Engineer: The target is a bacterial acyl-CoA thioesterase, with this sequence: MTSPSSPLPPSATETRMVDMVFPDQTNHYGTLFGGQALRLMDMSAFITASRYARRTVVTASSERVDFHTPVRQGQLVELVGRVVATGRTSLTVDVELYSEDLLSGARLLCTRGRFILVALDAERRPTAVPPLAPENQT

The starting design is a 69-residue minibinder: DVEEFIEDLLDFSGAPPKSDKRHRYRKGDDTIYVVRVKYEDGTRWEIIVTVDPDNRYRVRLRRLSEDDQ

Modelled complex:
């Protein structure tokens, strides 16, 4: 595998996931555990980066994960992951986590974070990723 | 409660936590909690929780390698 450089179409930089919050994922007050929310966000970042780079990826770090608005049991959770920057071997994925009321459809941004992932080759060494196309940067 | 938040946060990896070390310090108006945690699957993480004056939490995590000992 030697040729990664093609720009991706705009929709290929974004991945959406929807899930339901069940009681065993919530604390005593019926709100989603922070660790569970973070786990979902890491998964969103992983999937988003994997689909963009078509490489094995690992999360190296995350930053600015805000835990201000809880998601409650019985709500849907939607995660939107978007590749917003690339380095030579790294990807930056912004992840937003929304709650959605199943009945009314009301939707609220609950948490967001920025994840740094590194692409790896078959020997698990850092490897180059496709550069982000100018159209995707606005 | 930041201590309860940190305990909840330790579940993020999916593996049971095995041990952790914690430090707390002030940086300007923020309180910084640094947690190094080892999980039963052998993975190790550094988790940094920043608590600002408005009681907002910001979290950073970094996976530790053998070289980070």
């Amino acid at each position: 595998m030697t040729s990664p450089s093609s720009p991706l179409p705009p929709s290929a930089t974004e991945t959406r996931m929807v899930d339901m919050v069940f009681p065993d994922q919530t604390n005593h007050y019926g709100t989603l555990f922070g660790g569970q929310a973070l786990r979902l966000m890491d998964m969103s970042a992983f999937i988003t980066a994997s689909r963009y780079a078509r490489r094995t990826v690992v999360t190296a770090s995350s930053e600015r994960v805000d835990f201000h608005t809880p998601v409650r049991q019985g709500q849907l959770v939607e995660l939107v992951g978007r590749v917003v920057a690339t380095g030579r071997t790294s990807l930056t994925v912004d992840v937003e986590l929304y709650s959605e009321d199943l009945l009314s459809g009301a939707r609220l941004l609950c948490t967001r974070g920025r994840f740094i992932l590194v692409a790896l080759d078959a020997e698990r060494r850092p490897t180059a990723v496709p550069p982000l196309a100018p159209e995707n940067q606005t | 409660d930041v201590e309860e938040f940190i305990e909840d946060l330790l579940d993020f990896s999916g593996a049971p936590p095995k041990s952790d070390k914690r430090h707390r310090y002030r940086k300007g108006d923020d309180t910084i909690y640094v947690v190094r945690v080892k999980y039963e699957d052998g993975t190790r993480w550094e988790i940094i929780v920043t608590v600002d004056p408005d009681n907002r939490y910001r979290v950073r995590l970094r996976r530790l390698s053998e070289d980070d000992q």

How does it sit on the target?

Analyst: The prediction cannot place it with any confidence. All the structures and binding outcomes here are computed by a model, and none is measured in an assay.

Engineer: The first trial is R58S. Which is predicted to bind more tightly, this variant or the starting design?

Analyst: The variant, by a large margin, so it becomes the current lead. The binder now settles into a defined position. Ser58, on its fourth strand, hydrogen-bonds to target Arg64 and rests against both Arg64 and Asp66. A long, positive arginine here may have crowded or repelled Arg64, whereas serine offers a hydroxyl and takes up little room.

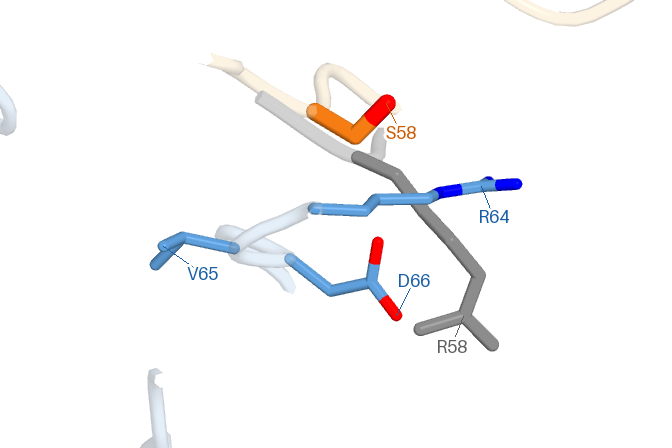
R58S beside target Arg64, Val65 and Asp66, with the old side chain gray, the new one orange and the target's residues blue. Dashes in these pictures mark polar contacts in a single prediction; the discussion ignores those that don't recur across predictions.

Engineer: What do you expect D8S/E46R to do to target engagement?

Analyst: It probably strengthens it, and both mutations join the current lead. In the binder's first helix, Asp8 lies against target Phe33 and hydrogen-bonds to the backbone of Gly34 and Gly35. Ser8 keeps the Phe33 contact and the bond to Gly35. Binder Phe5 gains contact with target Gly34, while Ser58 loses its hydrogen bond. Position 46, on the binder's third strand, has no lasting target contact with either residue. A small, neutral side chain may let the helix nestle against the glycines, but the credit could belong to either mutation.

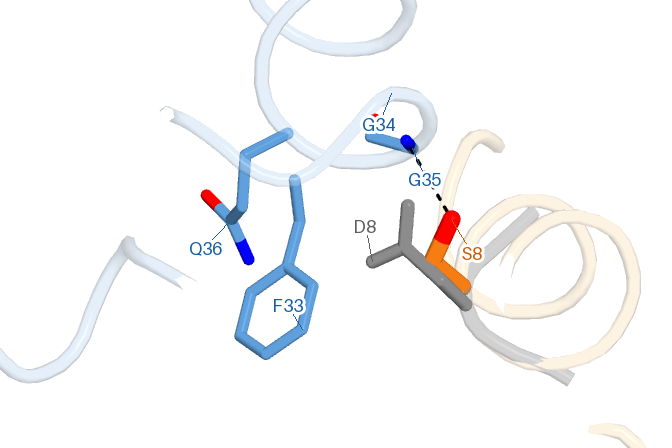
D8S with target Phe33, Gly34, Gly35 and Gln36.

Engineer: Is predicted binding up, down or flat after S58D/R60L?

Analyst: Far down, so the current lead stays. Binder Asp58 forms a salt bridge with target Arg64, but it also puts a negative charge near target Asp66, which serine simply rests against. Binder Leu60 touches Arg64, as Arg60 does, and adds target Glu63. Binder Arg56 loses contact with target His68. Repulsion from Asp66 may outweigh the salt bridge, though the loss of Arg60 could matter too.

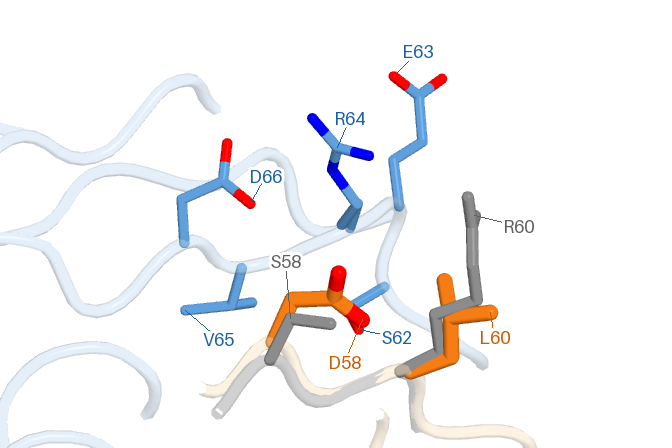
S58D/R60L with target residues Ser62 through Asp66.

Engineer: What does R62K do to binding?

Analyst: Nothing notable is predicted, and the lead keeps Arg62. On the binder's fourth strand, arginine and lysine alike only graze target Ala60 and Ser61. The swap preserves the positive charge at a marginal contact, which may be why it matters so little.

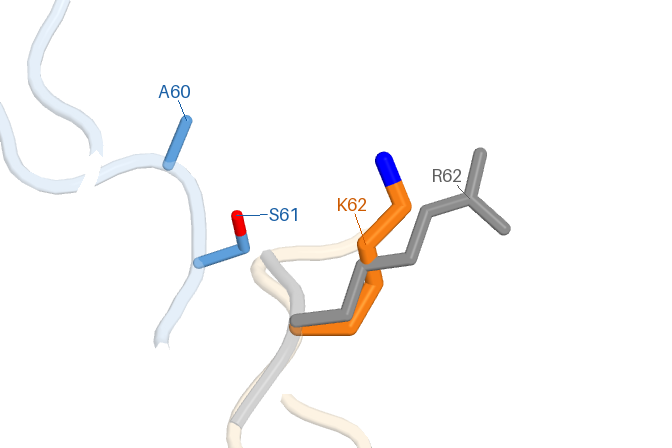
R62K with target Ala60 and Ser61.

Engineer: Compare I48T with the current lead. Which binds more tightly in the model?

Analyst: The current lead does. Neither isoleucine nor threonine at this third-strand position makes steady contact with the target, so the interface doesn't explain the loss. A smaller, more polar side chain might support the binder's own fold less well.

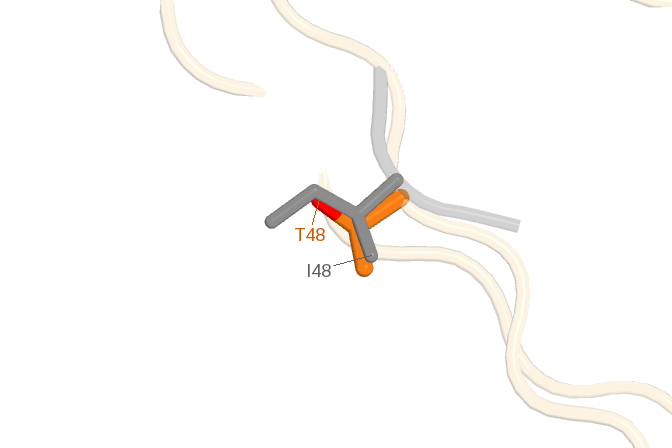
I48T, with no target residue near enough to be drawn.

Engineer: Predict the consequence of R22T.

Analyst: Probably weaker engagement, so Arg22 stays. It sits on the binder's first strand, and neither it nor threonine holds a contact with the target. The mutation removes a positive charge and shortens the side chain, but the contacts offer no reason for the decline.

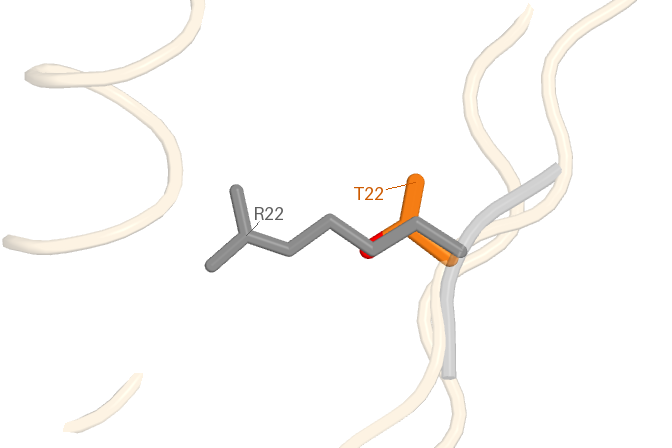
R22T, with no target residue close enough to show.

Engineer: Up, down or flat after E4D/F12L?

Analyst: Predicted binding goes down, and the pair is dropped. Both are in the binder's first helix. Glu4 brushes target His28, while the shorter Asp4 has no steady contact. Phe12 lies against target Leu38, and Leu12 touches both Leu38 and Arg39. Binder Leu9 also gains contact with target Gly35, and binder Val59 with Leu38, yet these additions bring no net benefit. The broad aromatic ring may cover Leu38 better, but the shortening at position 4 could also be responsible.

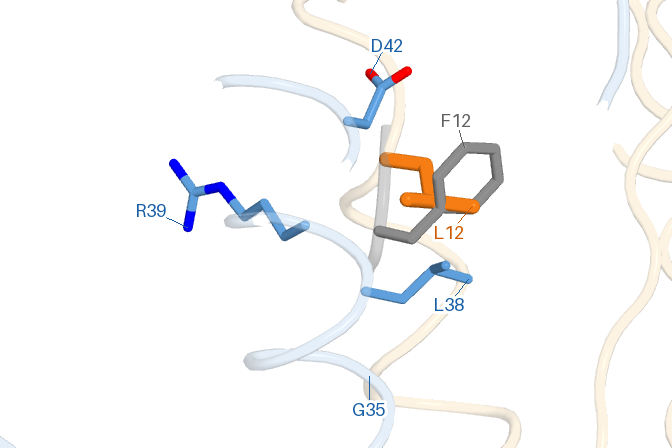
F12L with target Gly35, Leu38, Arg39 and Asp42.

Engineer: How does F5P/F12M affect binding?

Analyst: It is predicted to weaken it greatly, so both phenylalanines stay. Binder Phe5 presses against target Gly34 and Phe67, whereas Pro5 only skims Gly35. Proline also lacks the backbone NH that a helix uses for hydrogen bonding. Met12, like leucine, touches target Leu38 and Arg39. Elsewhere, binder Leu9 meets target Gly35, binder Tyr57 meets Phe67, and Ser58 regains its bond to Arg64. Losing the Phe5 ring and disturbing the helix is a plausible cause, although Met12 may share the blame.

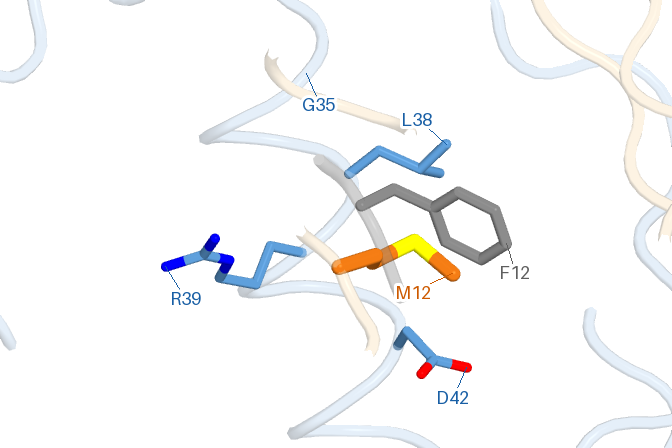
F12M with target Gly35, Leu38, Arg39 and Asp42.

Engineer: Between R24V and the current lead, which is the tighter binder?

Analyst: Neither; they look equivalent in the prediction, and Arg24 remains. This position on the binder's first strand has no stable target contact before or after. Unlike nearby position 22, it appears able to give up its arginine without cost.

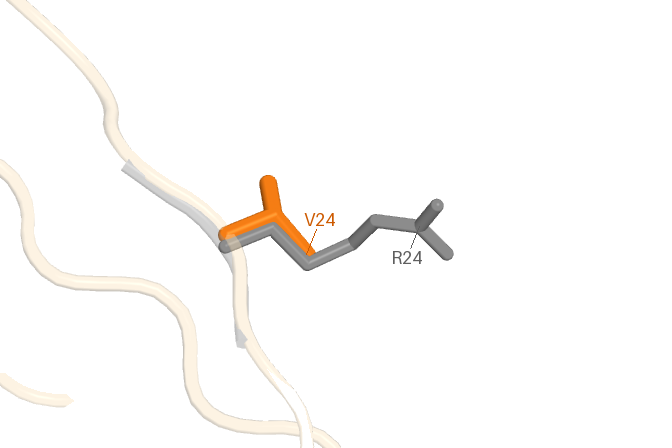
R24V, with no target residue within drawing range.

Engineer: What is the outlook for engagement with L9V/V35I?

Analyst: Probably stronger, and this variant becomes the current lead. In the binder's first helix, Leu9 lightly touches target Gly34, Gly35 and Leu38, and the smaller Val9 lightly touches just the latter two. Position 35, on the binder's second strand, has no steady target contact as valine or isoleucine. Trimming one hydrophobic side chain and enlarging another might improve how the helix sits, but the contacts show no clear cause, and neither mutation is tested alone.

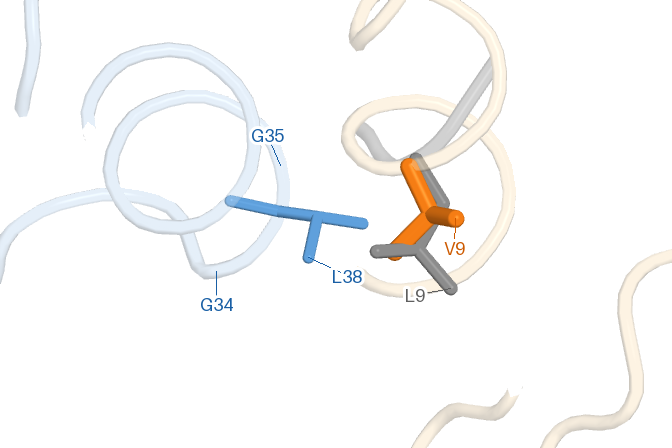
L9V with target Gly34, Gly35 and Leu38.

Engineer: Does S58L send binding up, down or nowhere?

Analyst: Sharply down in the model, so Ser58 stays. In the current lead, it hydrogen-bonds to target Arg64 and fits against Arg64 and Asp66. With leucine, the binder can no longer be placed reliably. This single mutation isolates the position, and it suggests that a bulky, nonpolar side chain suits the space beside those two charged residues poorly.

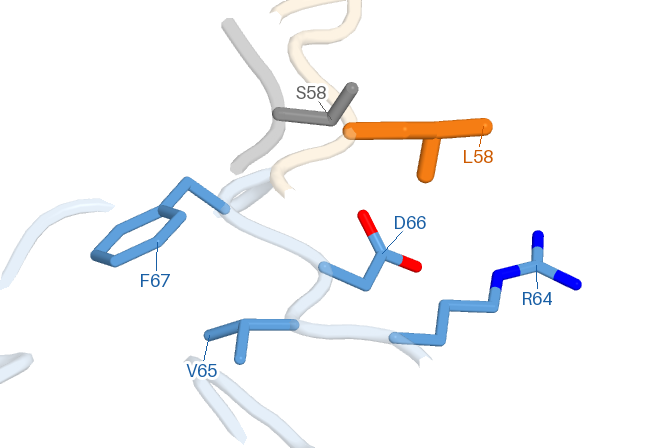
S58L with target Arg64, Val65, Asp66 and Phe67.

Engineer: What does R56H/S58V do to binding?

Analyst: It weakens predicted binding by a lot, and neither mutation is kept. On the binder's fourth strand, Arg56 lies against target His68, but His56 only grazes Phe67. Val58 still touches target Arg64, yet it has no hydroxyl for the hydrogen bond and loses Asp66. Binder Arg60 also ends up near the like charge of Arg64. Both mutated positions give up contacts, so either could drive the fall.

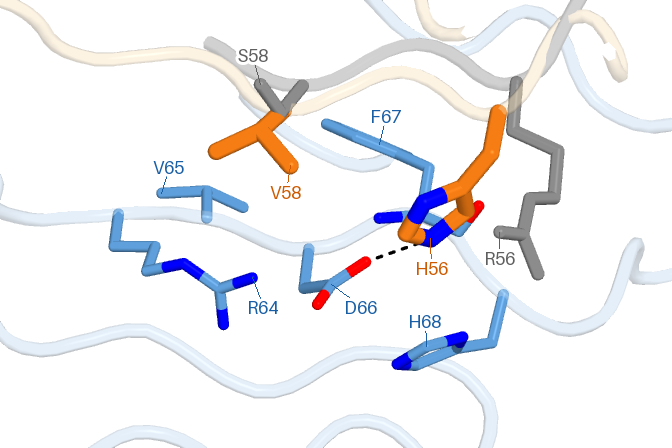
R56H/S58V with target residues Arg64 through His68.

Engineer: Set R56H/S58E against the current lead. Which is expected to bind more tightly?

Analyst: The current lead, by far. Binder His56 makes only glancing contact with target Phe67 and His68. Glu58 touches target Arg64 without serine's hydrogen bond and, like aspartate, brings a negative charge close to target Asp66. That fits a preference for a small, neutral, polar residue at 58. Since His56 appears only alongside a change at 58, its own cost is unknown.

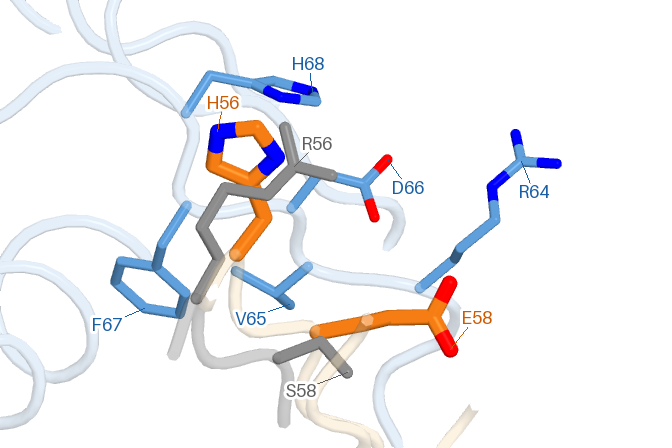
R56H/S58E with target residues Arg64 through His68.

Engineer: Predict the effect of F5M/R63Y on engagement.

Analyst: Probably much weaker, leaving the current lead in place. Binder Met5 holds neither of the contacts that Phe5 makes with target Gly34 and Phe67. On the binder's fourth strand, Tyr63 keeps both the backbone hydrogen bond and the packing that Arg63 has with target Ala60. Binder Val59 gains contact with target Leu38. The visible loss is at position 5, suggesting that a flexible chain cannot replace the flat ring, though an effect of Tyr63 isn't excluded.

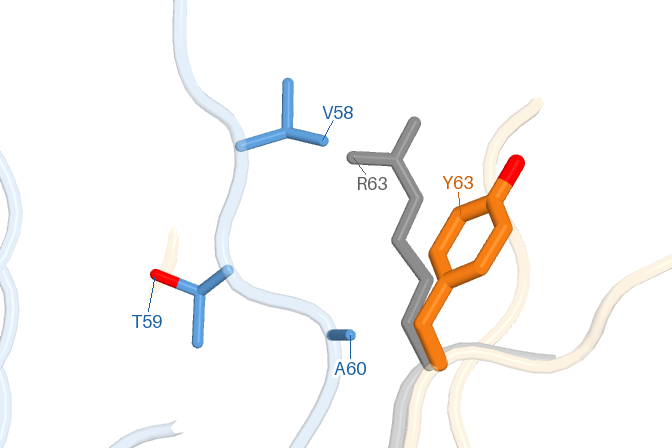
R63Y with target Val58, Thr59 and Ala60.

Engineer: Up, down or flat for L61S?

Analyst: Predicted binding is far down, so Leu61 stays. From the binder's fourth strand, it packs against target Leu38 and Ser62 while its backbone bonds to Ser62. Ser61 keeps the backbone bonds and adds a side-chain hydrogen bond to Ser62, but loses the packing. Binder Trp45, Arg60 and Arg62 pick up contacts with target Ala60, Glu63 and Ser61, respectively. Those gains apparently cannot replace hydrophobic cover over Leu38.

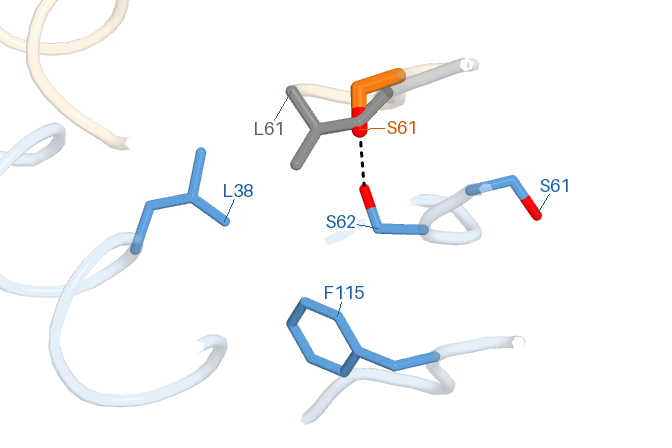
L61S with target Leu38, Ser61, Ser62 and Phe115.

Engineer: What happens to binding with I6V?

Analyst: It holds steady in the prediction, and the lead keeps Ile6. Neither side chain at this position in the binder's first helix makes lasting contact with the target. Binder Arg63 comes near the like charge of target Arg124, with no evident net penalty.

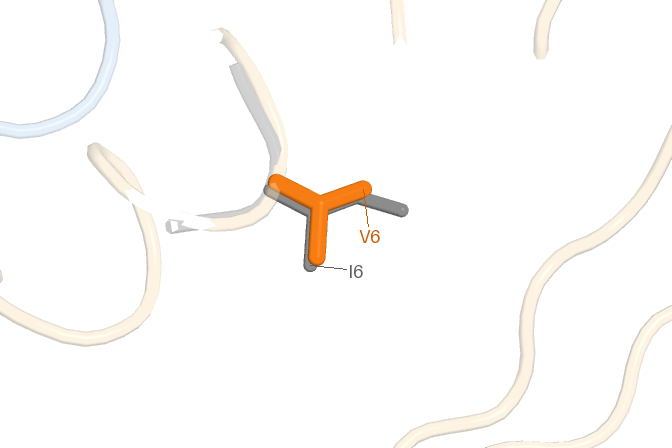
I6V, with no target residue near enough to appear.

Engineer: Which design is best overall?

Analyst: The one carrying D8S/L9V/V35I/E46R/R58S. It has a confidently modelled interface and is predicted to bind far better than the start. Its sequence is: DVEEFIESVLDFSGAPPKSDKRHRYRKGDDTIYVIRVKYEDGTRWRIIVTVDPDNRYSVRLRRLSEDDQ

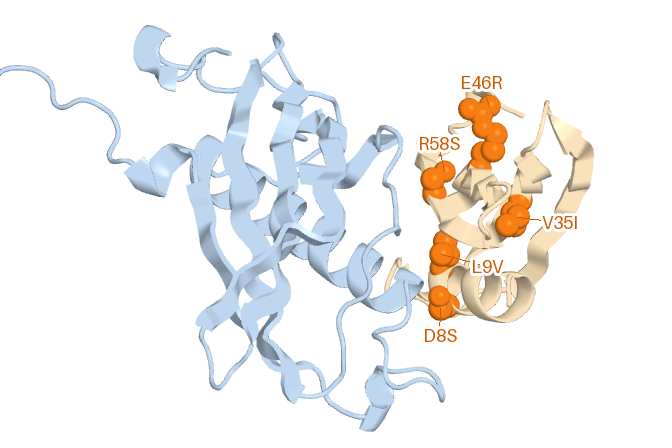
The final complex, with the target pale blue, the binder pale orange and the side chains that differ from the start as orange spheres.

Engineer: So what does this target want from a binder?

Analyst: The predictions favor a strand and a helix working together. The binder's fourth strand pairs with the target backbone, with Tyr57 bonding to target Phe67, Val59 to Val65, Leu61 to Ser62 and Arg63 to Ala60. The clearest side-chain preferences lie along that strand: a small, neutral hydrogen-bonding residue at 58 beside target Arg64 and Asp66, and a hydrophobic leucine at 61 against target Leu38. Binder Arg56, Arg60 and Trp45 add contacts with target His68, Arg64 and Thr59, respectively.

On the helix, the favored design has aromatic rings at 5, against target Gly34 and Phe67, and at 12, against Leu38. Its Glu4 and Ser8 meet target Phe33, and Ser8 bonds to the backbone of Gly35. These preferences are less certain because they come from paired mutations.

The predictions argue against bulk, charge or a purely nonpolar side chain at 58, against serine at 61, and more tentatively against losing either helix ring. They also favor keeping binder Arg22 and Ile48, even though neither steadily touches the target. An added salt bridge or hydrogen bond is no guarantee of better predicted binding when it comes with a like charge nearby or a loss of hydrophobic packing.